Engineer: The target is the C-type lectin domain of rat asialoglycoprotein receptor 2: CCPVNWVEFGGSCYWFSRDGLTWAEADQYCQMENAHLLVINSREEQEFVVKHRGAFHIWIGLTDKDGSWKWVDGTEYRSNFKNWAFTQPDNWQGHEEGGSEDCAEILSDGLWNDNFCQQVNRWACER

The starting design is a 77-residue minibinder: QSLKELRASLLASVLARARVEAARSGAEGEYASLSSRFSSFAAVVEKADDNNEEDEERVSGMFHRVFGLLQAFFRRQ

Folding the sequences together gives this model.
């Protein structure tokens, strides 16, 4: 069973924050709970997540801090589910050169957006 | 890397933001109280052994208390 205040879906447990942290802080928080930031593998999981996070922007476990987009749990990015907004975060170099660090968030409409990792957002953990 | 270090690092990061917010909002007294609680926590972490369940339980309890106070501080601003 999932811990108290965690929600079960598809064999995993999910916890949705009510307060905000930067991406790195949220990542640390999830690690302390023996979890990781959300990794969204399917449309069904995406719909579940959007239903439970409400209308708030949340961090997910996807970042290009190391030069390419990677899921925090090692799930392959290139060939898997994506739900980006119609901006083009996916050019051959990603964002502007010169030290941009970007992290993925789910916007109020459910689409993903790349944002400055130092922004403070709610987040969710999966384990 | 270790669990106690992750807890300390997270609180230090949030406390740094609390300092900036306290200066902006005039809540320096509240910040001083939060900073003092963090210092007590850090001293416990320094002596704690991650492989000792009683130490981990104590560190976890102190972490959640200080973290909750920091989050409440931000909500009040």
């Amino acid at each position: 069973c999932c811990p108290v205040n965690w929600v079960e879906f598809g064999g995993s447990c999910y916890w949705f924050s009510r307060d905000g942290l930067t991406w790195a802080e949220a990542d640390q928080y999830c690690q302390m709970e023996n979890a990781h930031l959300l990794v969204i593998n399917s449309r069904e999981e995406q719909e579940f997540v959007v239903k439970h996070r409400g209308a708030f922007h949340i961090w997910i476990g996807l970042t290009d801090k190391d030069g390419s987009w990677k899921w925090v749990d090692g799930t392959e990015y290139r060939s898997n589910f994506k739900n980006w907004a119609f901006t083009q975060p996916d050019n051959w170099q990603g964002h502007e050169e010169g030290g941009s660090e970007d992290c993925a968030e789910i916007l109020s409409d459910g689409l993903w957006n790349d944002n400055f990792c130092q922004q403070v957002n709610r987040w969710a953990c999966e384990r | 890397q270790s669990l106690k270090e992750l807890r300390a690092s997270l609180l230090a990061s949030v406390l740094a933001r609390a300092r900036v917010e306290a200066a902006r909002s005039g809540a320096e007294g509240e910040y001083a109280s939060l900073s003092s609680r963090f210092s007590s926590f850090a001293a416990v972490v320094e002596k704690a052994d991650d492989n000792n369940e009683e130490d981990e339980e104590r560190v976890s309890g102190m972490f959640h208390r200080v973290f909750g106070l920091l989050q409440a501080f931000f909500r009040r601003q």

Where does it sit?

Analyst: Its first and third helices cover a helical stretch of the target, including Glu25, Gln28, Tyr29 and Met32, and nearby loop residues such as Asp19 and Leu21. All structures and binding effects here are computed predictions, not experimental findings.

Engineer: The first round changes arginine 17 to lysine in binder helix 1. Arg17 forms a salt bridge with target Glu25 and rests against target Val120.

Analyst: Predicted binding is far weaker, so arginine stays. The variant cannot be placed reliably on the target. Lysine keeps the charge, which suggests that arginine's reach or its broad, flat guanidinium group matters.

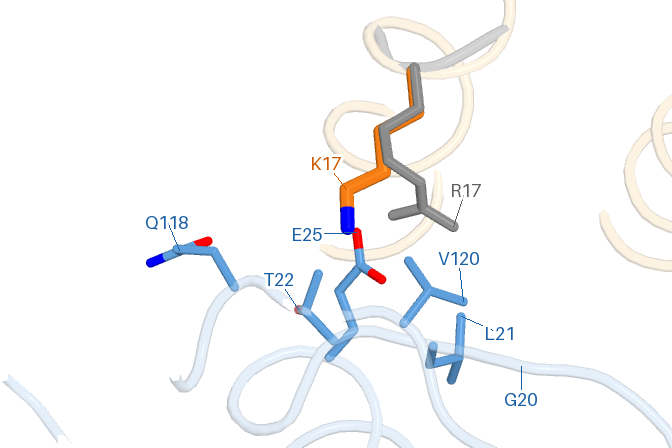
Arginine 17 to lysine, overlaid on the earlier pose near target Glu25 and Val120, with the old side chain gray, the new one orange and target residues blue. These views use one predicted model apiece and draw its polar contacts as dashes; the text follows the consensus of the predictions, so the two can differ.

Engineer: What about leucine 6 to methionine, also in helix 1? Leu6 only grazes target Gln28, Gln31 and Met32.

Analyst: Predicted affinity rises sharply, and this becomes the working design. Met6 settles against target Met32. Its longer, flexible chain probably reaches a nonpolar surface that branched leucine hardly meets.

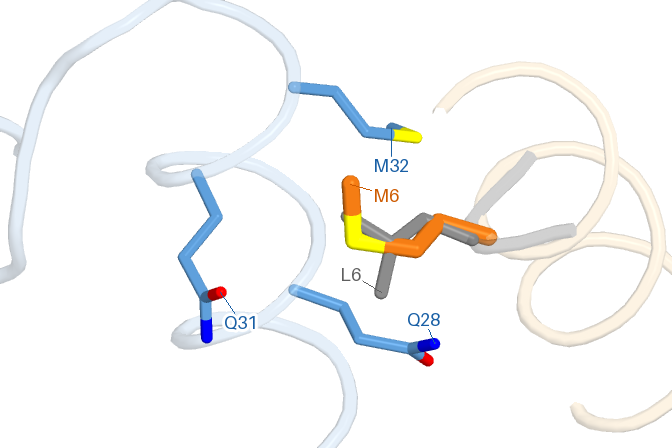
Leucine 6 to methionine, with target Gln28, Gln31 and Met32.

Engineer: Next is valine 14 to leucine in helix 1. Val14 brushes target Leu21 and Glu25.

Analyst: That is expected to hurt badly, and we keep valine. Leu14 makes the same faint contacts, so they don't explain the loss. The larger side chain may crowd its neighbours.

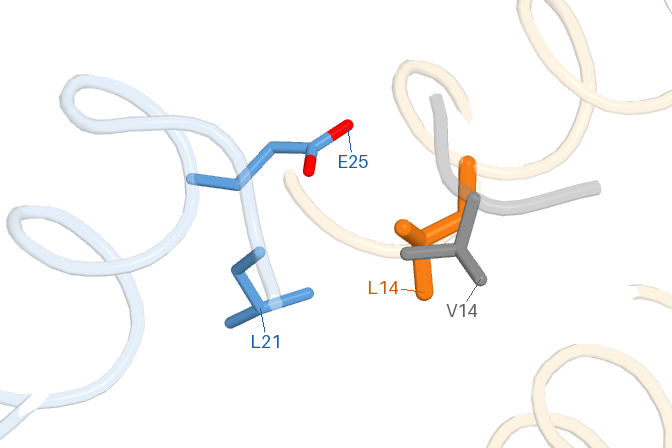
Valine 14 to leucine, with target Leu21 and Glu25.

Engineer: And arginine 7 to glutamine? Arg7, in helix 1, lies against target Met32.

Analyst: This is a poorer predicted binder, so Arg7 remains. Gln7 still touches target Met32, leaving no clear reason in the contacts.

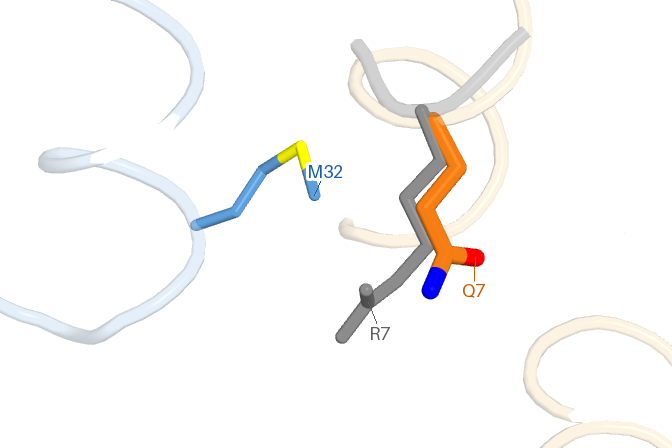
Arginine 7 to glutamine, with target Met32.

Engineer: Near the start of helix 1, Leu3 also leans on target Met32. What does leucine 3 to arginine do?

Analyst: Predicted binding is stronger, and Arg3 joins Met6 in the working design. It hydrogen-bonds to the target's Met32 backbone and to Asn34, while binder Leu10 gains contact with target Gln28. A long hydrogen-bond donor seems to suit this polar edge of the site.

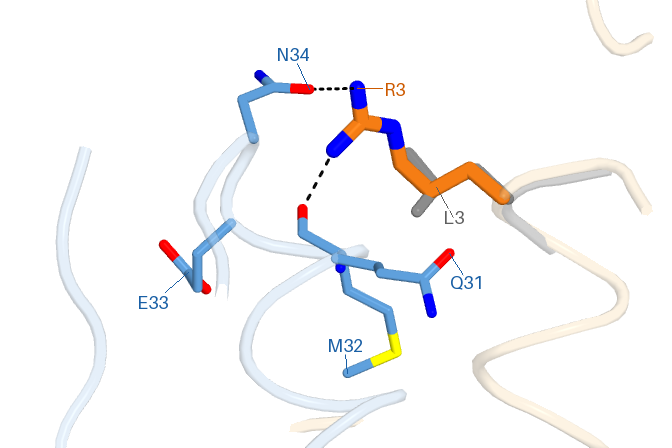
Leucine 3 to arginine, with target Met32, Glu33 and Asn34.

Engineer: Then comes arginine 3 to tyrosine, replacing the side chain that makes those hydrogen bonds.

Analyst: Predicted affinity falls steeply, so we retain Arg3. Tyr3 bonds to target Asn34 but not to the Met32 backbone. Binder Leu10 also loses target Gln28, and binder Gln71 loses a hydrogen bond to the target's Gly20 backbone. The rigid ring may shift how the whole binder sits.

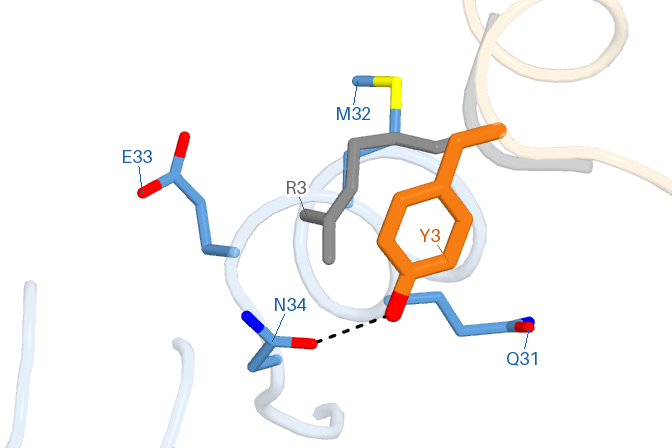
Arginine 3 to tyrosine, with target Met32, Glu33 and Asn34.

Engineer: In helix 3, Phe63 nestles against target Tyr29 and Met32. How does phenylalanine 63 to tyrosine fare?

Analyst: It is a much poorer predicted binder and is dropped. Tyr63 only skims those residues, and binder Arg3 loses its bond to target Asn34. The added hydroxyl probably fits badly in this nonpolar spot.

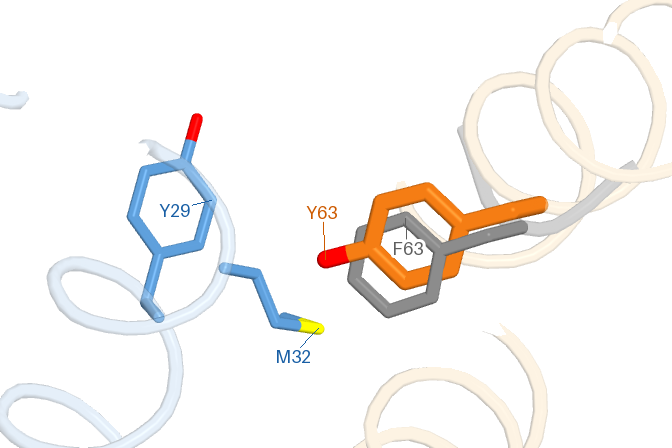
Phenylalanine 63 to tyrosine, with target Tyr29 and Met32.

Engineer: This round applies arginine 17 to lysine to the current working design, where Arg17 touches target Thr22 and pairs with Glu25.

Analyst: Predicted binding is greatly reduced, again without a dependable placement, and Arg17 stays. The gains at binder positions 3 and 6 apparently cannot make up for it.

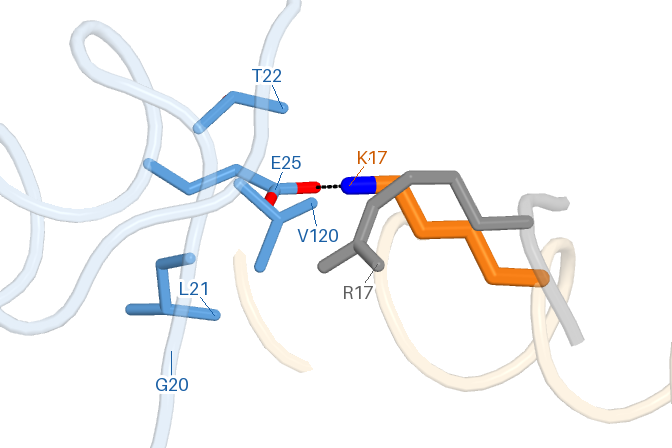
Arginine 17 to lysine, with target Thr22 and Glu25.

Engineer: What of phenylalanine 67 to glutamine? Phe67, in helix 3, presses against target Leu21 and Tyr29.

Analyst: The edit is expected to hurt severely, so it is set aside. Gln67 hardly reaches target Leu21 and loses Tyr29. A smaller, polar amide is likely a poor cover for that hydrophobic patch.

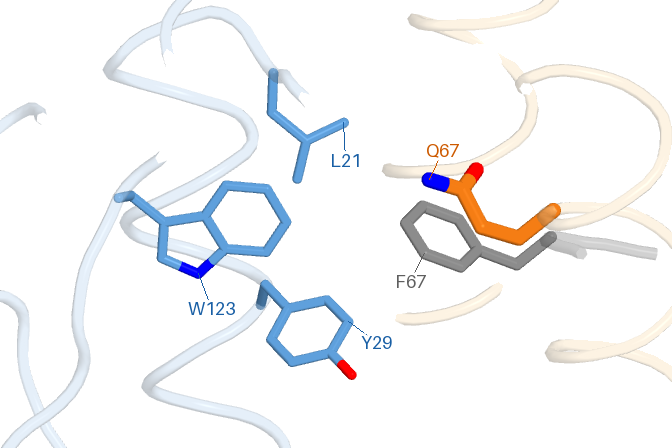
Phenylalanine 67 to glutamine, with target Leu21, Tyr29 and Trp123.

Engineer: A helical turn along is glutamine 71 to methionine. Gln71 touches target Asp19 and hydrogen-bonds to the target's Gly20 backbone.

Analyst: Predicted binding is improved, and Met71 enters the working design. It keeps the contact with target Asp19 but gives up the hydrogen bond. The contacts alone don't explain the gain, though methionine may cost less to bury than an amide.

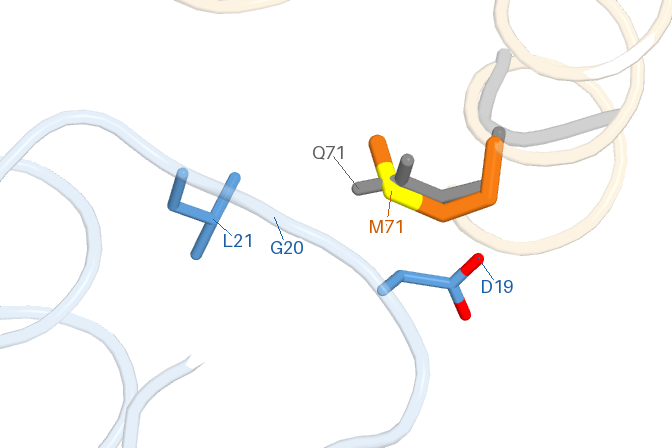
Glutamine 71 to methionine, with target Asp19, Gly20 and Leu21.

Engineer: Now histidine 64 to aspartate in helix 3. His64 has glancing contact with target Tyr29 and Glu33.

Analyst: Predicted binding is essentially unchanged, so His64 stays. Asp64 has no lasting target contact, while binder Met6 picks up target Gln31. Histidine's light touch probably contributes little.

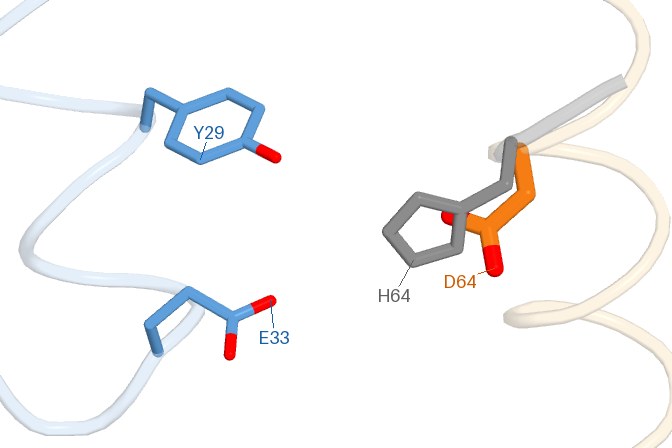
Histidine 64 to aspartate, with target Tyr29 and Glu33.

Engineer: In helix 1, Leu10 sits against target Glu25, Tyr29 and Met32. What happens with leucine 10 to asparagine?

Analyst: Predicted affinity falls a long way, and leucine is kept. No trustworthy bound arrangement emerges. A polar amide at the middle of the interface presumably cannot replace leucine's hydrophobic packing.

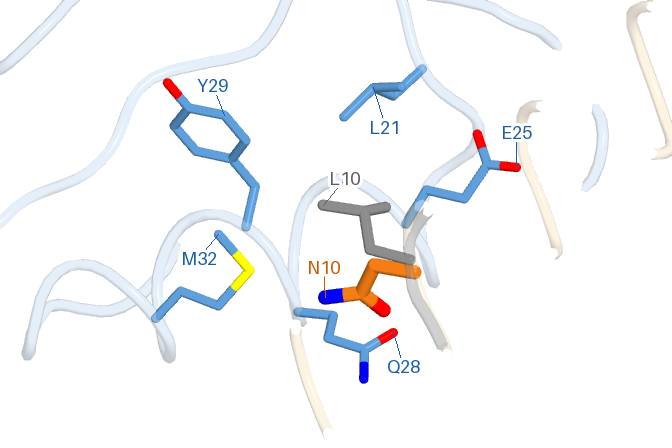
Leucine 10 to asparagine, overlaid on the earlier pose near target Glu25, Tyr29 and Met32.

Engineer: And lysine 47 to alanine? Lys47, in helix 2, has no regular contact with the target.

Analyst: Predicted affinity holds about level, and the edit isn't adopted. Ala47 makes no persistent contact either, as fits a position away from the interface.

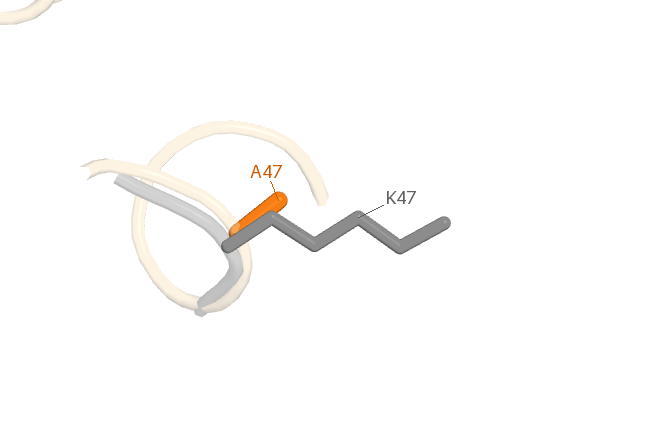
Lysine 47 to alanine, with no target residue near enough to draw.

Engineer: Arginine 7 to glutamine comes up again, now with Arg3 and Met71 present. Arg7 still lies against target Met32.

Analyst: This time predicted binding is about the same, and Arg7 stays. Gln7 keeps that contact, while binder Arg3 loses its bond to target Asn34, so that bond may be dispensable. The earlier penalty seems to depend on the surrounding sequence.

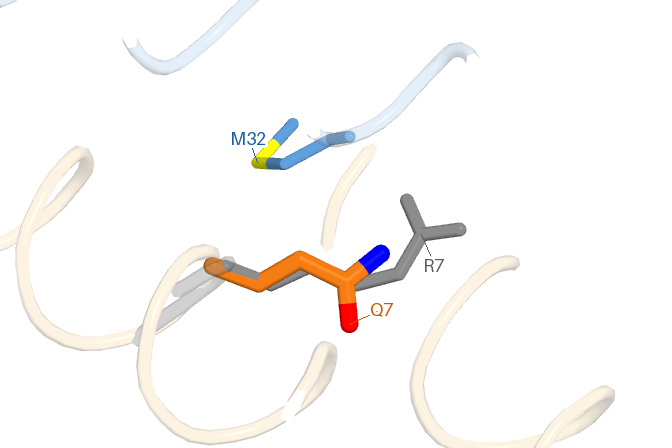
Arginine 7 to glutamine, with target Met32.

Engineer: With Met71 in place, what does arginine 17 to lysine do? Arg17 still meets target Thr22 and bridges to Glu25.

Analyst: Predicted binding is much weaker, and the edit is discarded. Here Lys17 does form the salt bridge, but misses target Thr22. Binder Ser13 loses its packing against target Glu25, while binder Arg3 gains packing with target Met32 and binder Arg7 pairs with target Glu33. A salt bridge alone appears insufficient, and arginine's shape probably helps seat the helix.

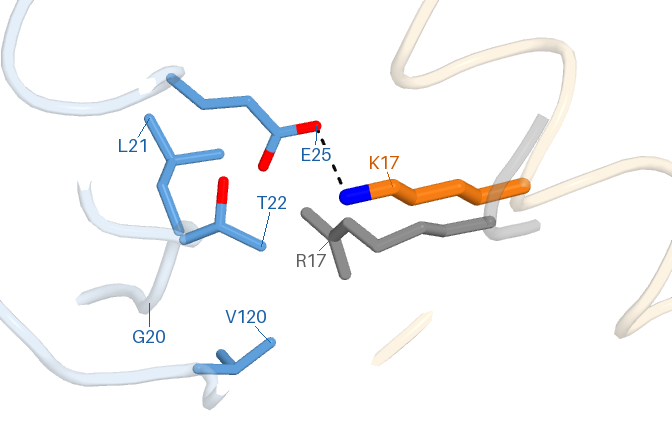
Arginine 17 to lysine, with target Thr22, Glu25 and Val120.

Engineer: Next is arginine 65 to histidine. Arg65 is in helix 3 but has no sustained target contact.

Analyst: The variant is a comparable predicted binder, so the working design stands. His65 doesn't engage the target either, which likely explains the tolerance.

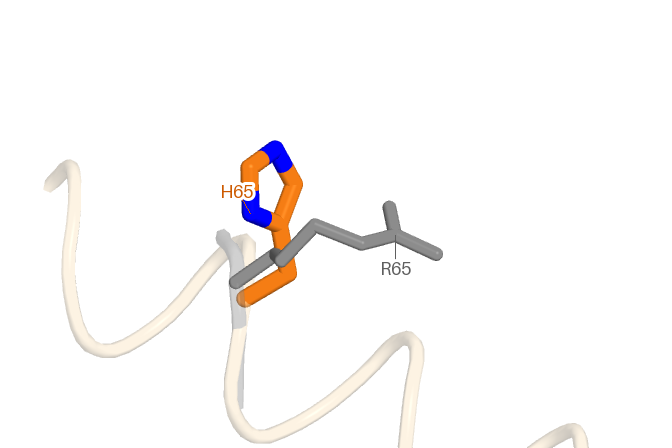
Arginine 65 to histidine, with no target residue within drawing range.

Engineer: What about histidine 64 to serine, replacing the ring that brushes target Tyr29 and Glu33?

Analyst: It is expected neither to help nor to hurt appreciably, and histidine remains. Like aspartate, Ser64 falls out of contact while binder Met6 gains target Gln31. This position appears to be peripheral.

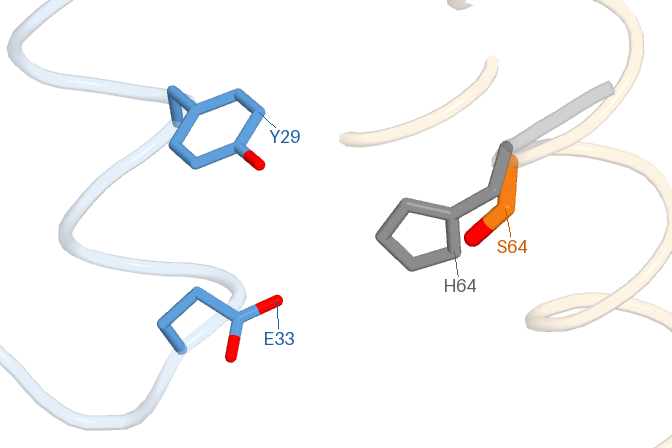
Histidine 64 to serine, with target Tyr29 and Glu33.

Engineer: Consider arginine 17 to tryptophan, at the position touching target Thr22 and paired with Glu25.

Analyst: Predicted affinity falls heavily, so Arg17 is retained. The variant's position on the target is uncertain. Tryptophan offers a flat group without charge, and lysine a charge without a flat group, so the site probably wants both.

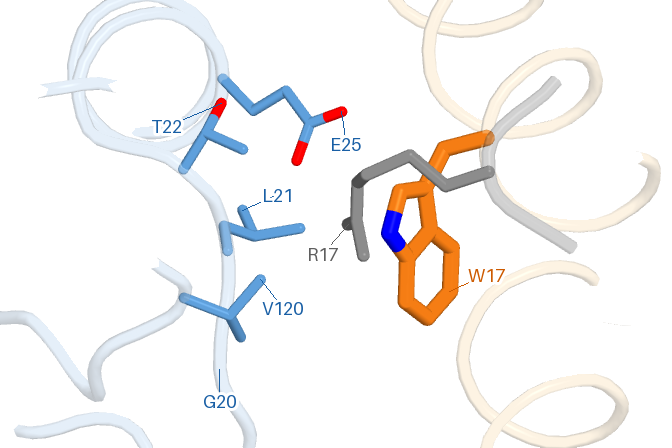
Arginine 17 to tryptophan, overlaid on the earlier pose near target Thr22, Glu25 and Val120.

Engineer: And arginine 7 to lysine, where Arg7 rests on target Met32?

Analyst: Predicted binding is practically unchanged, and we keep arginine. Lys7 maintains the contact, and binder Met6 adds target Gln31. In this design, the side chain's hydrocarbon stem may matter more than its tip.

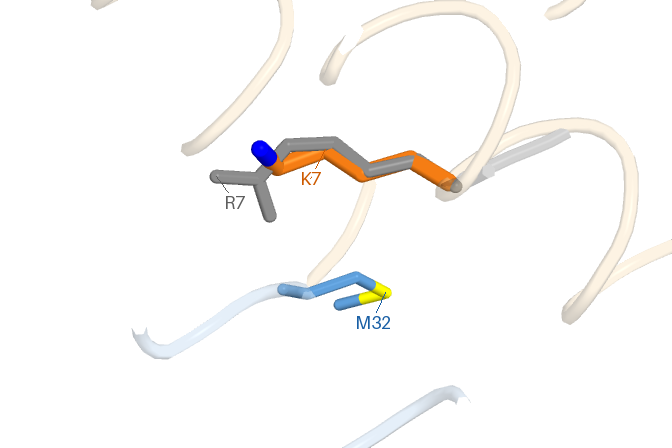
Arginine 7 to lysine, with target Met32.

Engineer: Which design comes out best overall?

Analyst: The one combining leucine 3 to arginine, leucine 6 to methionine and glutamine 71 to methionine. Its predicted binding is far stronger than the starting design's, and its interface is modelled with confidence.

Its sequence is: QSRKEMRASLLASVLARARVEAARSGAEGEYASLSSRFSSFAAVVEKADDNNEEDEERVSGMFHRVFGLLMAFFRRQ

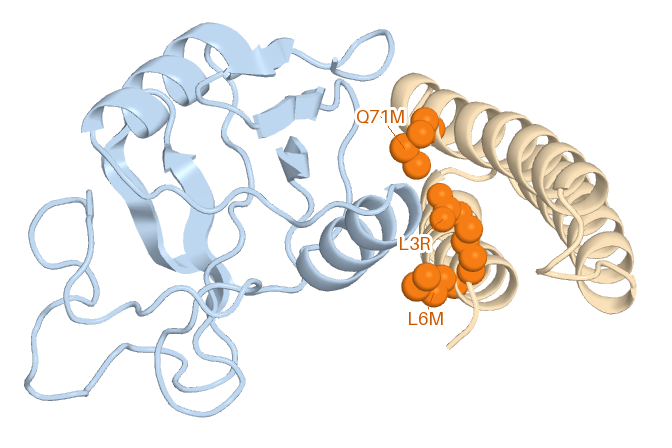
The whole final complex, with the target pale blue, the binder pale orange and side chains that differ from the start as orange spheres.

Engineer: So what does this target want from a binder?

Analyst: The predictions favor a hydrophobic centre over target Leu21, Tyr29 and Met32, supplied by binder Leu10, Phe63 and Phe67, with flexible Met6 reaching target Met32. Around it, they favor arginine at binder position 17 for target Glu25 and Thr22, arginine at 3 for the target's Met32 backbone and Asn34, and methionine at 71 against target Asp19. Binder Ser13 also hydrogen-bonds to target Glu25, and binder Arg75 pairs with target Asp19, though neither is varied here.

Binder positions 47, 64 and 65 tolerate the substitutions tried, as does 7 in the later designs. The predictions argue against polar groups at binder positions 10, 63 and 67, extra bulk at 14, tyrosine at 3, and replacing Arg17, even with a lysine of the same charge.